# Reading a nanobody's interface with a cohesin domain-containing protein

The starting design is a nanobody that rests mainly through its CDR3 loop on the strands and neighbouring loops of its target, a cohesin domain-containing protein. All structures and binding outcomes here are computed rather than measured.

Target sequence: MAIRKRKESADLTVNPGSDVILNITIGNAQIGASVVRFDKDPAALSKGEIRNLRLGTAADLKGKTLKVTTNVLDTNSLTNGIVVTYAISACNPSVLLYQDEVKTDGDIMSFLLDFNFK

Starting design: EVQLVESGGGLVQPGGSLRLSCAASGFTFGSYIDSWVRQAPGKGLEWIGRIITDGDTNYNPSLKSLVTISRDNSKNTLYLQMNSLRAEDTATYYCARLDLEGVDPYDIWGQGTTVTVSS

Predicted structure:
Amino acid sequence: MAIRKRKESADLTVNPGSDVILNITIGNAQIGASVVRFDKDPAALSKGEIRNLRLGTAADLKGKTLKVTTNVLDTNSLTNGIVVTYAISACNPSVLLYQDEVKTDGDIMSFLLDFNFK
Amino acid sequence: EVQLVESGGGLVQPGGSLRLSCAASGFTFGSYIDSWVRQAPGKGLEWIGRIITDGDTNYNPSLKSLVTISRDNSKNTLYLQMNSLRAEDTATYYCARLDLEGVDPYDIWGQGTTVTVSS
Repeated sequence: MAIRKRKESADLTVNPGSDVILNITIGNAQIGASVVRFDKDPAALSKGEIRNLRLGTAADLKGKTLKVTTNVLDTNSLTNGIVVTYAISACNPSVLLYQDEVKTDGDIMSFLLDFNFK
Repeated sequence: EVQLVESGGGLVQPGGSLRLSCAASGFTFGSYIDSWVRQAPGKGLEWIGRIITDGDTNYNPSLKSLVTISRDNSKNTLYLQMNSLRAEDTATYYCARLDLEGVDPYDIWGQGTTVTVSS
């Protein structure tokens, strides 16, 4: 088992007056989980399957960074491709998609993401 | 501290059945993958199968008809049911857990339980 790590950063603009909701989807029939926390909060906001996670309003989020780690185990023998989609309502951009691959079935792809709210 | 402890090994006659247990302690239930692996004397590790958090299972095709993996979440215990045992099934049997909810995913292994199939 090998772990490939990839660090990414994205700047998000939040539309005023709306709650920001995060959904994380792991594609290609892969198995995965995420851990989500604000960079200055030692406690995770959520772990595991991330569905309809409320992050706050534009006022709550301005100037904050959300740290998201998504770990994906490559279990699909038909492809080594890894696709993770981050749907972030009330933001621009509102969808972030990251694609990569690992060399061998049973390897782990780890996306370490910073979402910077502007 | 997180620990895995296998039990239920021992001496069994050819054609017999045995259920192994793997008790997990020191952690809360989360997103992880539980596996059974075995090692026959003088041989390498052989993967038996796995069960993921939602209960789906996958098995080594050569063993699929002989084994069943299950889990009792209320007891935090993983099981391996083995049937129609043969001398070549003599091995040390390990359970392992891969935790995917951390920044650094990693395996935790038990110490193993020994199964001897002999008349």

Numbering is sequential along each chain, not an antibody scheme. In CDR3, Leu98 lies against target Met1 and Ile108, and Pro105 against target Ile3, Asn71 and Ile108. The backbones of binder Leu100 and Gly102 hydrogen-bond to target Asn71. Every change is made to the incumbent, the best binder so far.

## p.Asp104Arg

Is this change affinity-enhancing, affinity-reducing or neutral?

Prediction: Affinity-reducing. CDR3 Asp104 forms a salt bridge with target Lys5, whereas the variant cannot be placed reliably. Arginine probably turns that attraction into repulsion.

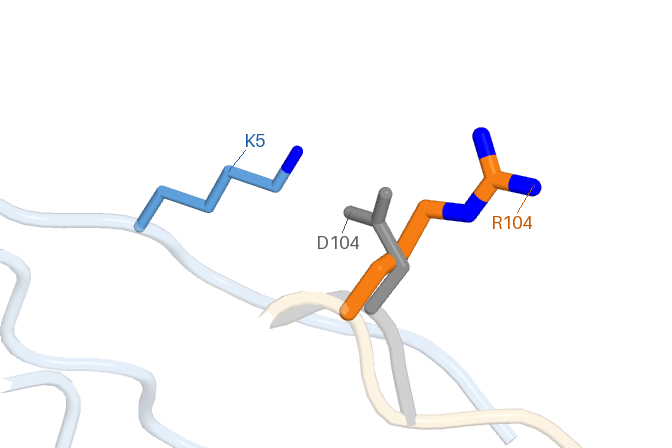
Close-up of p.Asp104Arg, with the old side chain gray, the new one orange and target Lys5 blue. Throughout, dashed lines are the polar contacts of just the one model drawn; the description keeps to bonds found in a majority of the models.

## p.Leu100Thr and p.Pro105Thr

What happens to binding with these threonines?

Prediction: It weakens. Binder Leu100 sits against target Gly32, and Pro105 supplies nonpolar contact while restraining CDR3. No dependable pose remains, perhaps because threonine offers less of both packing and rigidity.

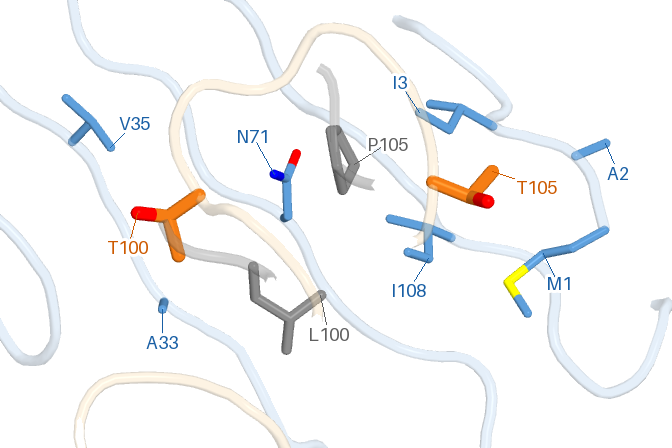
Changes p.Leu100Thr and p.Pro105Thr with target Ile3, Asn71 and Ile108.

## p.Ile33Tyr

Does this design at least match the incumbent?

Prediction: Yes, it surpasses it and is carried forward. CDR1 Ile33 rests on target Leu73, while tyrosine only grazes target Ile31. The nanobody shifts, and its Ile52 loses its packing against target Ile31. These contacts do not explain the gain.

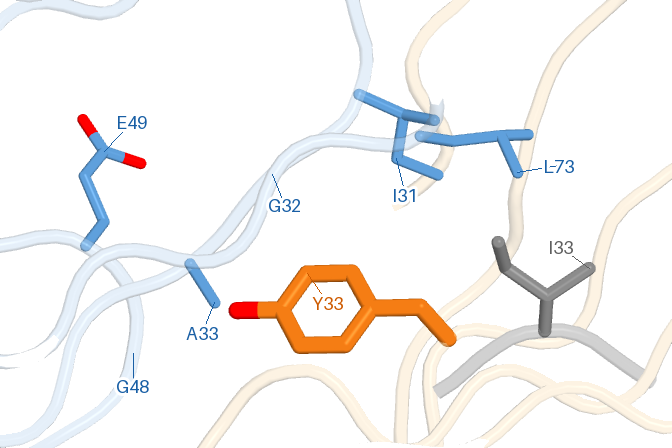
Change p.Ile33Tyr with target Ile31 and Leu73.

## p.Ile52Asp and p.Glu101Val

True or false: this design and the incumbent bind about equally?

Prediction: False; it binds far worse. CDR2 Ile52 now lacks a stable contact, while CDR3 Glu101 lies against target Lys47 and Gly48. The variant's placement is uncertain. Adding charge near a hydrophobic patch or removing it beside lysine could each be costly.

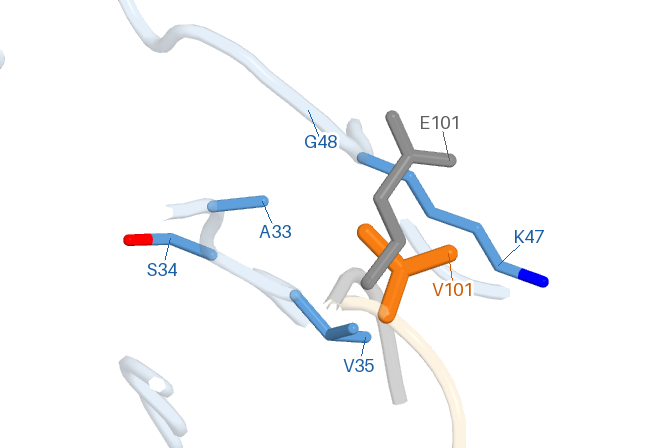
Change p.Glu101Val with target Lys47 and Gly48.

## p.Glu101Ser and p.Tyr106Leu

Is there any binding penalty from this pair?

Prediction: Yes, a penalty. In CDR3, Ser101 keeps target Lys47 but loses Gly48, and Leu106 gives up tyrosine's faint contact with target Ile108. Shorter side chains may cover too little surface in this pose.

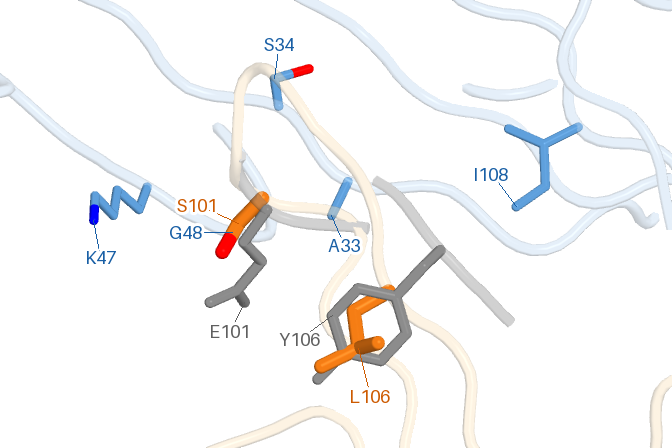
Changes p.Glu101Ser and p.Tyr106Leu with target Lys47, Gly48 and Ile108.

## p.Leu100Glu and p.Asp107Trp

Is this design likely to gain or lose affinity?

Prediction: Likely to lose a great deal. Binder Leu100 packs and hydrogen-bonds at target Asn71, while binder Asp107 has no regular partner. No convincing pose emerges. Charge at a nonpolar site is a plausible cause, though tryptophan may contribute.

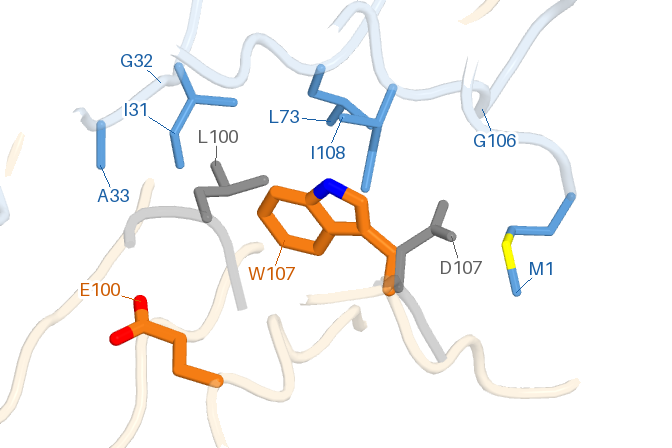
Changes p.Leu100Glu and p.Asp107Trp, overlaid on the earlier pose, with target Gly32, Leu73 and Ile108.

## p.Leu98Thr and p.Leu100Ser

Does this pair enhance affinity, reduce it or leave it alone?

Prediction: It reduces it sharply. Binder Leu98 brushes target Leu73 and binder Leu100 engages target Asn71, but the variant has no clear position. Small polar replacements presumably remove useful hydrophobic bulk.

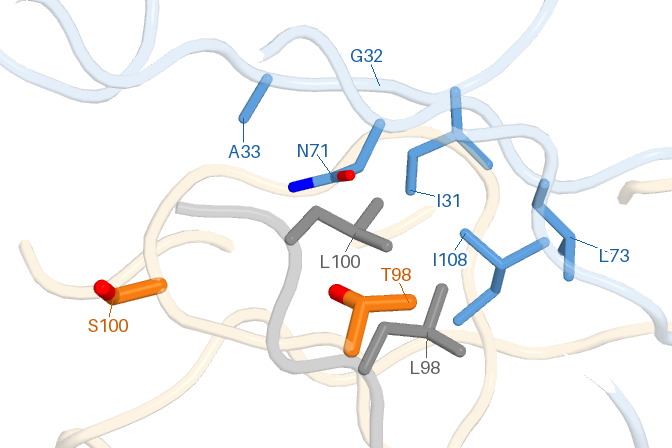
Changes p.Leu98Thr and p.Leu100Ser, overlaid on the earlier pose, with target Asn71 and Leu73.

## p.Glu101Asp and p.Val103Ile

How does binding respond to these changes?

Prediction: It gets weaker. In CDR3, Glu101 reaches target Lys47 and Gly48, and Val103 skims target Val35 and Thr69. Both replacements conserve chemistry, yet the pose becomes doubtful, suggesting that length or shape matters.

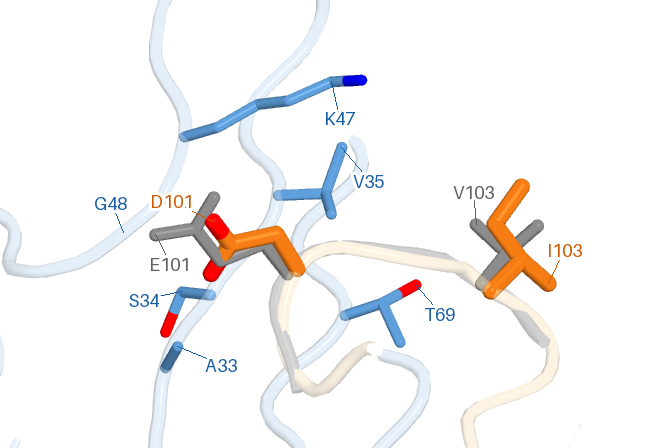
Changes p.Glu101Asp and p.Val103Ile with target Val35, Lys47 and Thr69.

## p.Leu98Ser

Is this design at least as good as the incumbent?

Prediction: No, it falls far short. Binder Leu98 only brushes target Leu73, yet serine alone leaves no reliable pose. The leucine may support CDR3's shape or shield the nearby hydrophobic surface from water.

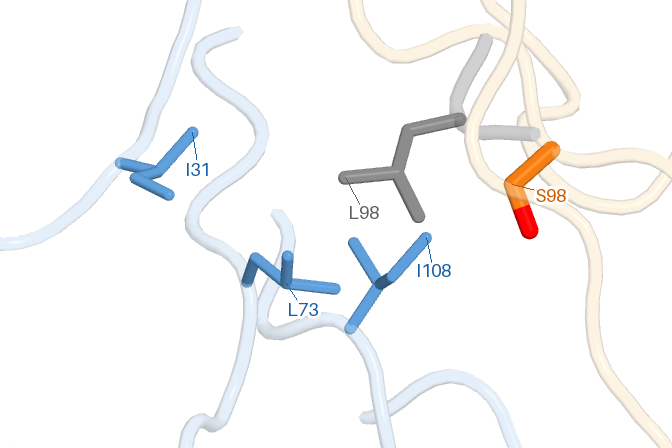
Change p.Leu98Ser with target Ile31, Leu73 and Ile108.

## p.Asp34Met and p.Tyr106Leu

True or false: this pair leaves binding about the same?

Prediction: False; the design binds far better and becomes the incumbent. Binder Leu106 trades tyrosine's glancing contact with target Ile108 for packing against Ile3, and binder Asn58 gains a hydrogen bond to the target Asp74 backbone.

Neither residue at CDR1 position 34 steadily meets the target, so methionine may act within the nanobody. Because Leu106 also appears in the weaker design with Ser101, it cannot take the credit alone.

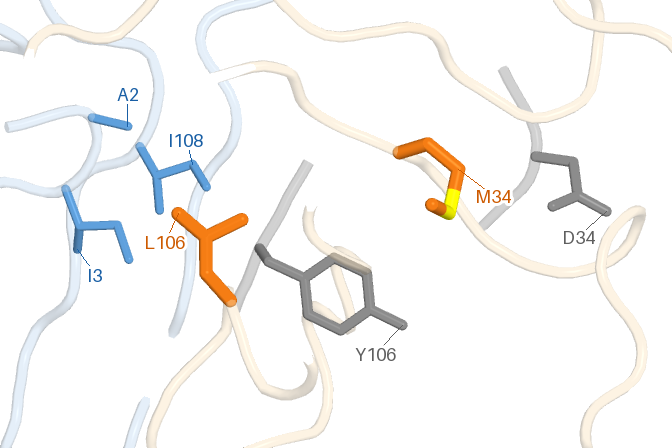
Changes p.Asp34Met and p.Tyr106Leu with target Ala2, Ile3 and Ile108.

## p.Asp99Ser

Does this change carry any binding penalty?

Prediction: Yes, it does. CDR3 Asp99 lightly touches target Asn71. Serine loses that contact, and binder Asn58 loses its bond to target Asp74, suggesting an effect on how the loops sit.

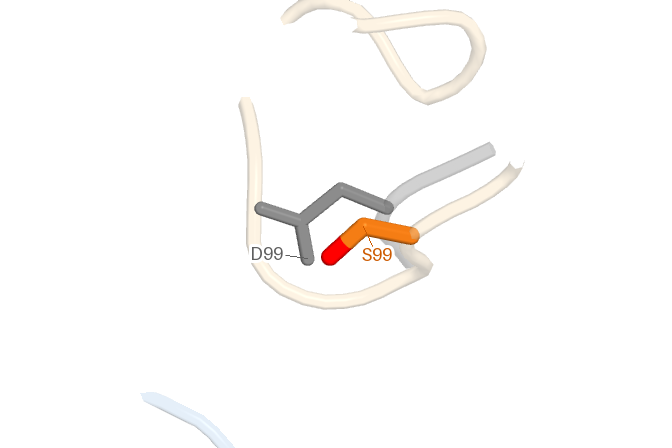
Change p.Asp99Ser, with no target residue near enough to draw.

## p.Leu100Phe

Should affinity rise or fall with phenylalanine?

Prediction: It should fall steeply. Binder Leu100 now nestles among target Gly32, Asn71 and Leu73, its backbone bonded to Asn71. The variant has no trustworthy pose; a rigid ring probably fits this space poorly.

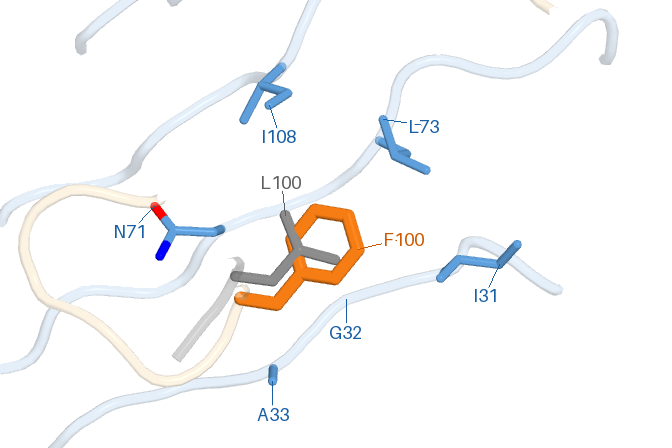
Change p.Leu100Phe with target Gly32, Asn71 and Leu73.

## p.Leu100Tyr

Is tyrosine here affinity-enhancing, affinity-reducing or neutral?

Prediction: Strongly affinity-reducing. The same leucine contacts give way to an uncertain placement. Tyrosine adds a hydroxyl that needs a partner, and likely shares phenylalanine's shape problem.

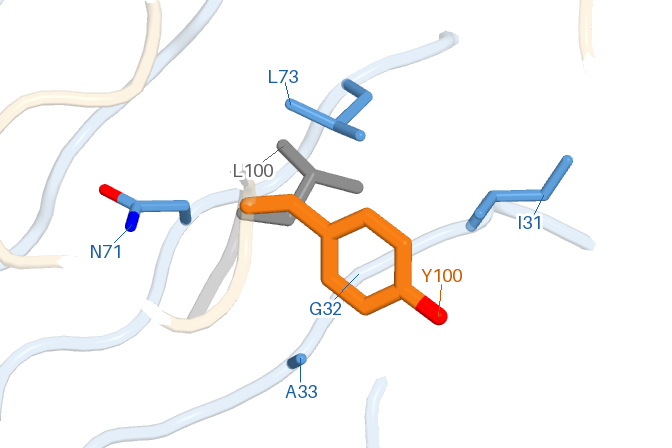
Change p.Leu100Tyr with target Gly32, Asn71 and Leu73.

## p.Glu101Phe

What does this change do to binding?

Prediction: It weakens it. Binder Phe101 keeps glutamate's contacts with target Lys47 and Gly48 and adds Ala33. The extra packing may not repay the loss of a polar group beside lysine.

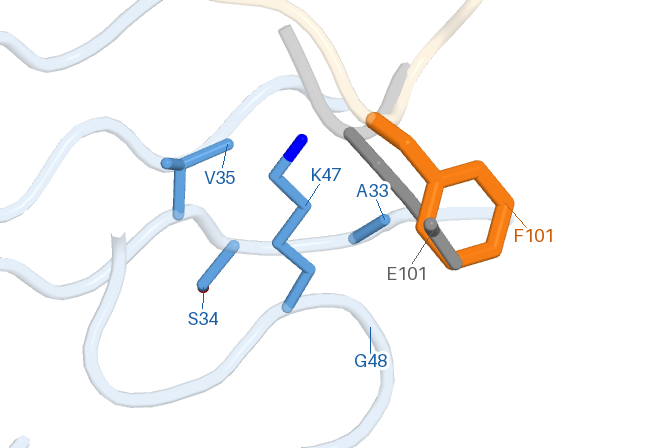
Change p.Glu101Phe with target Ala33, Lys47 and Gly48.

## p.Leu100Trp and p.Val103Leu

Does this design clear the bar set by the incumbent?

Prediction: No, it misses widely. Binder Leu100 fits beside target Asn71, and binder Val103 grazes target Val35, Thr69 and Ser110. Enlarging both leaves the pose unresolved. Crowding by tryptophan would agree with the other aromatic results, but is not isolated here.

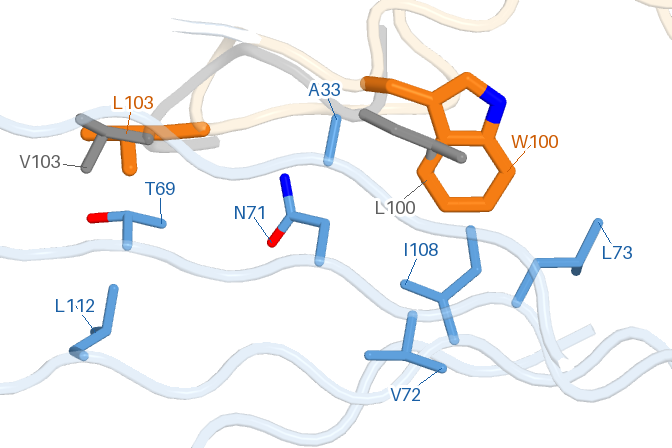
Changes p.Leu100Trp and p.Val103Leu with target Thr69, Asn71 and Leu73.

## p.Ile52Tyr

True or false: this design binds about as well as the incumbent?

Prediction: False; it binds far better and takes over. CDR2 Ile52 only skims target Ile31 and Leu73, whereas tyrosine settles against Leu73, whose nonpolar surface plausibly suits a broad ring.

Binder Asn58 loses its bond to target Asp74. However, binder Ser35 now hydrogen-bonds to target Asp107, framework Val37 meets target Ala2, and framework Leu45 bonds backbone to backbone with target Met1.

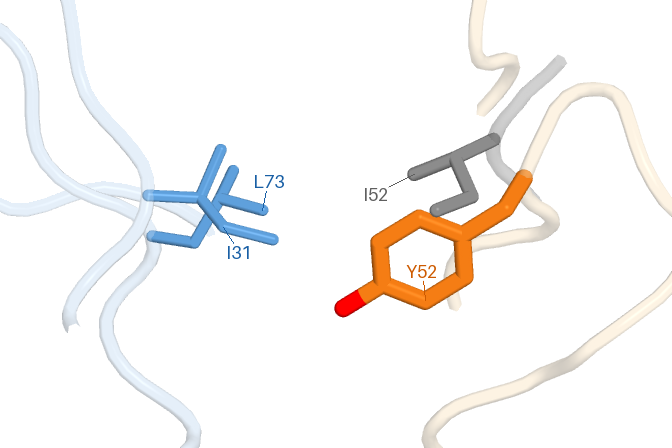
Change p.Ile52Tyr with target Ile31 and Leu73.

## p.Arg50His and p.Asn58Ser

Do these CDR2 changes bring any binding penalty?

Prediction: Yes, a large one. Binder Arg50 lies on target Leu73 and holds target Asp107 through a salt bridge and a hydrogen bond to its backbone. Histidine instead packs against target Gly106 and bonds to that backbone. Binder position 58 moves its light contact from target Thr75 to Asp105 and Gly106.

The contacts just gained by binder Ser35, Val37 and Leu45 disappear. Losing arginine's reach and charge is a likely cause, though serine may share the blame.

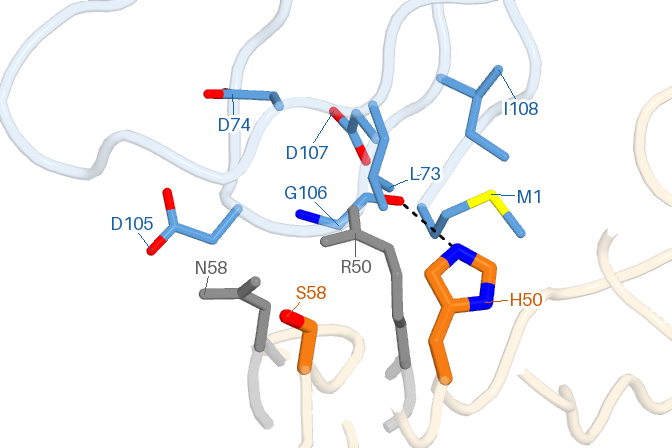
Changes p.Arg50His and p.Asn58Ser with target Leu73, Gly106 and Asp107.

## p.Tyr52Met and p.Glu101His

Is affinity likely to be gained or lost with this pair?

Prediction: Likely neither, so the incumbent stays. Binder Met52 only grazes target Leu73, and binder Val37 leaves target Ala2, while binder His101 adds target Ala33 to Lys47 and Gly48. The changes may offset each other, or each may matter little.

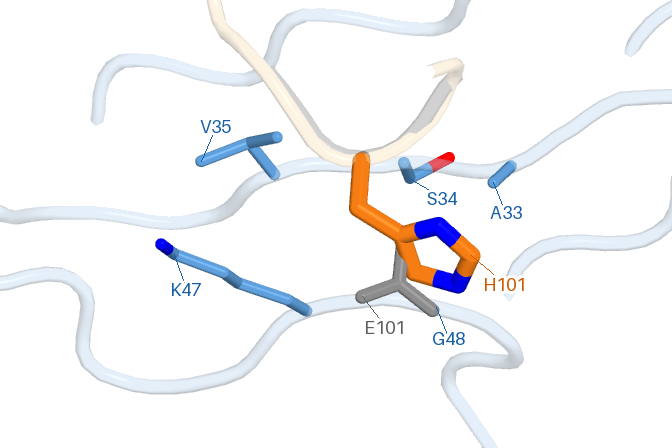
Change p.Glu101His with target Ala33, Lys47 and Gly48.

## What this target wants

The best design combines p.Ile33Tyr, p.Asp34Met, p.Ile52Tyr and p.Tyr106Leu. It is predicted to bind far better than the start, with a confidently modelled interface.

Final design: EVQLVESGGGLVQPGGSLRLSCAASGFTFGSYYMSWVRQAPGKGLEWIGRIYTDGDTNYNPSLKSLVTISRDNSKNTLYLQMNSLRAEDTATYYCARLDLEGVDPLDIWGQGTTVTVSS

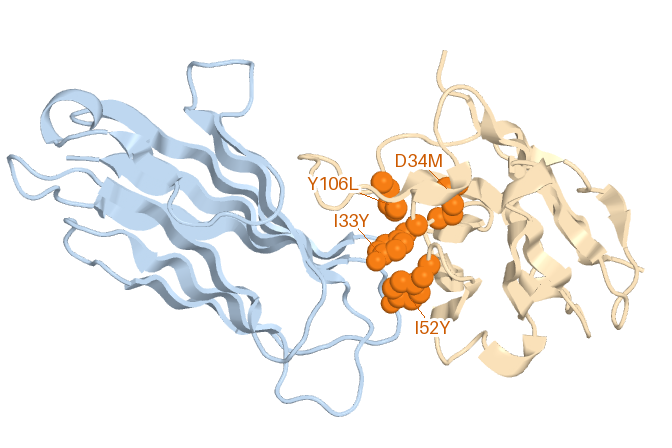
The final complex, with the target pale blue, the binder pale orange and side chains that differ from the start as orange spheres.

The predictions favor aliphatic CDR3 side chains, namely Leu98, Leu100, Pro105 and Leu106, over target Ile3, Leu73 and Ile108, with the backbones of binder Leu100 and Gly102 bonded to target Asn71. They also favor binder Tyr52 against target Leu73, and a long, positive Arg50 joining binder Ser35 and Trp47 around target Asp107. Binder Tyr33 and Met34 belong to improved designs without clear direct contacts.

Beside target Lys47, a sizeable polar residue seems preferred at binder position 101: glutamate, or histidine when paired with Met52. In the binder, the predictions disfavor serine at 98 or 99, aromatic rings at 100, phenylalanine at 101 and charge reversal at 104. Polar residues at 100 and larger ones at 103 also look unpromising, though that evidence comes only from paired changes.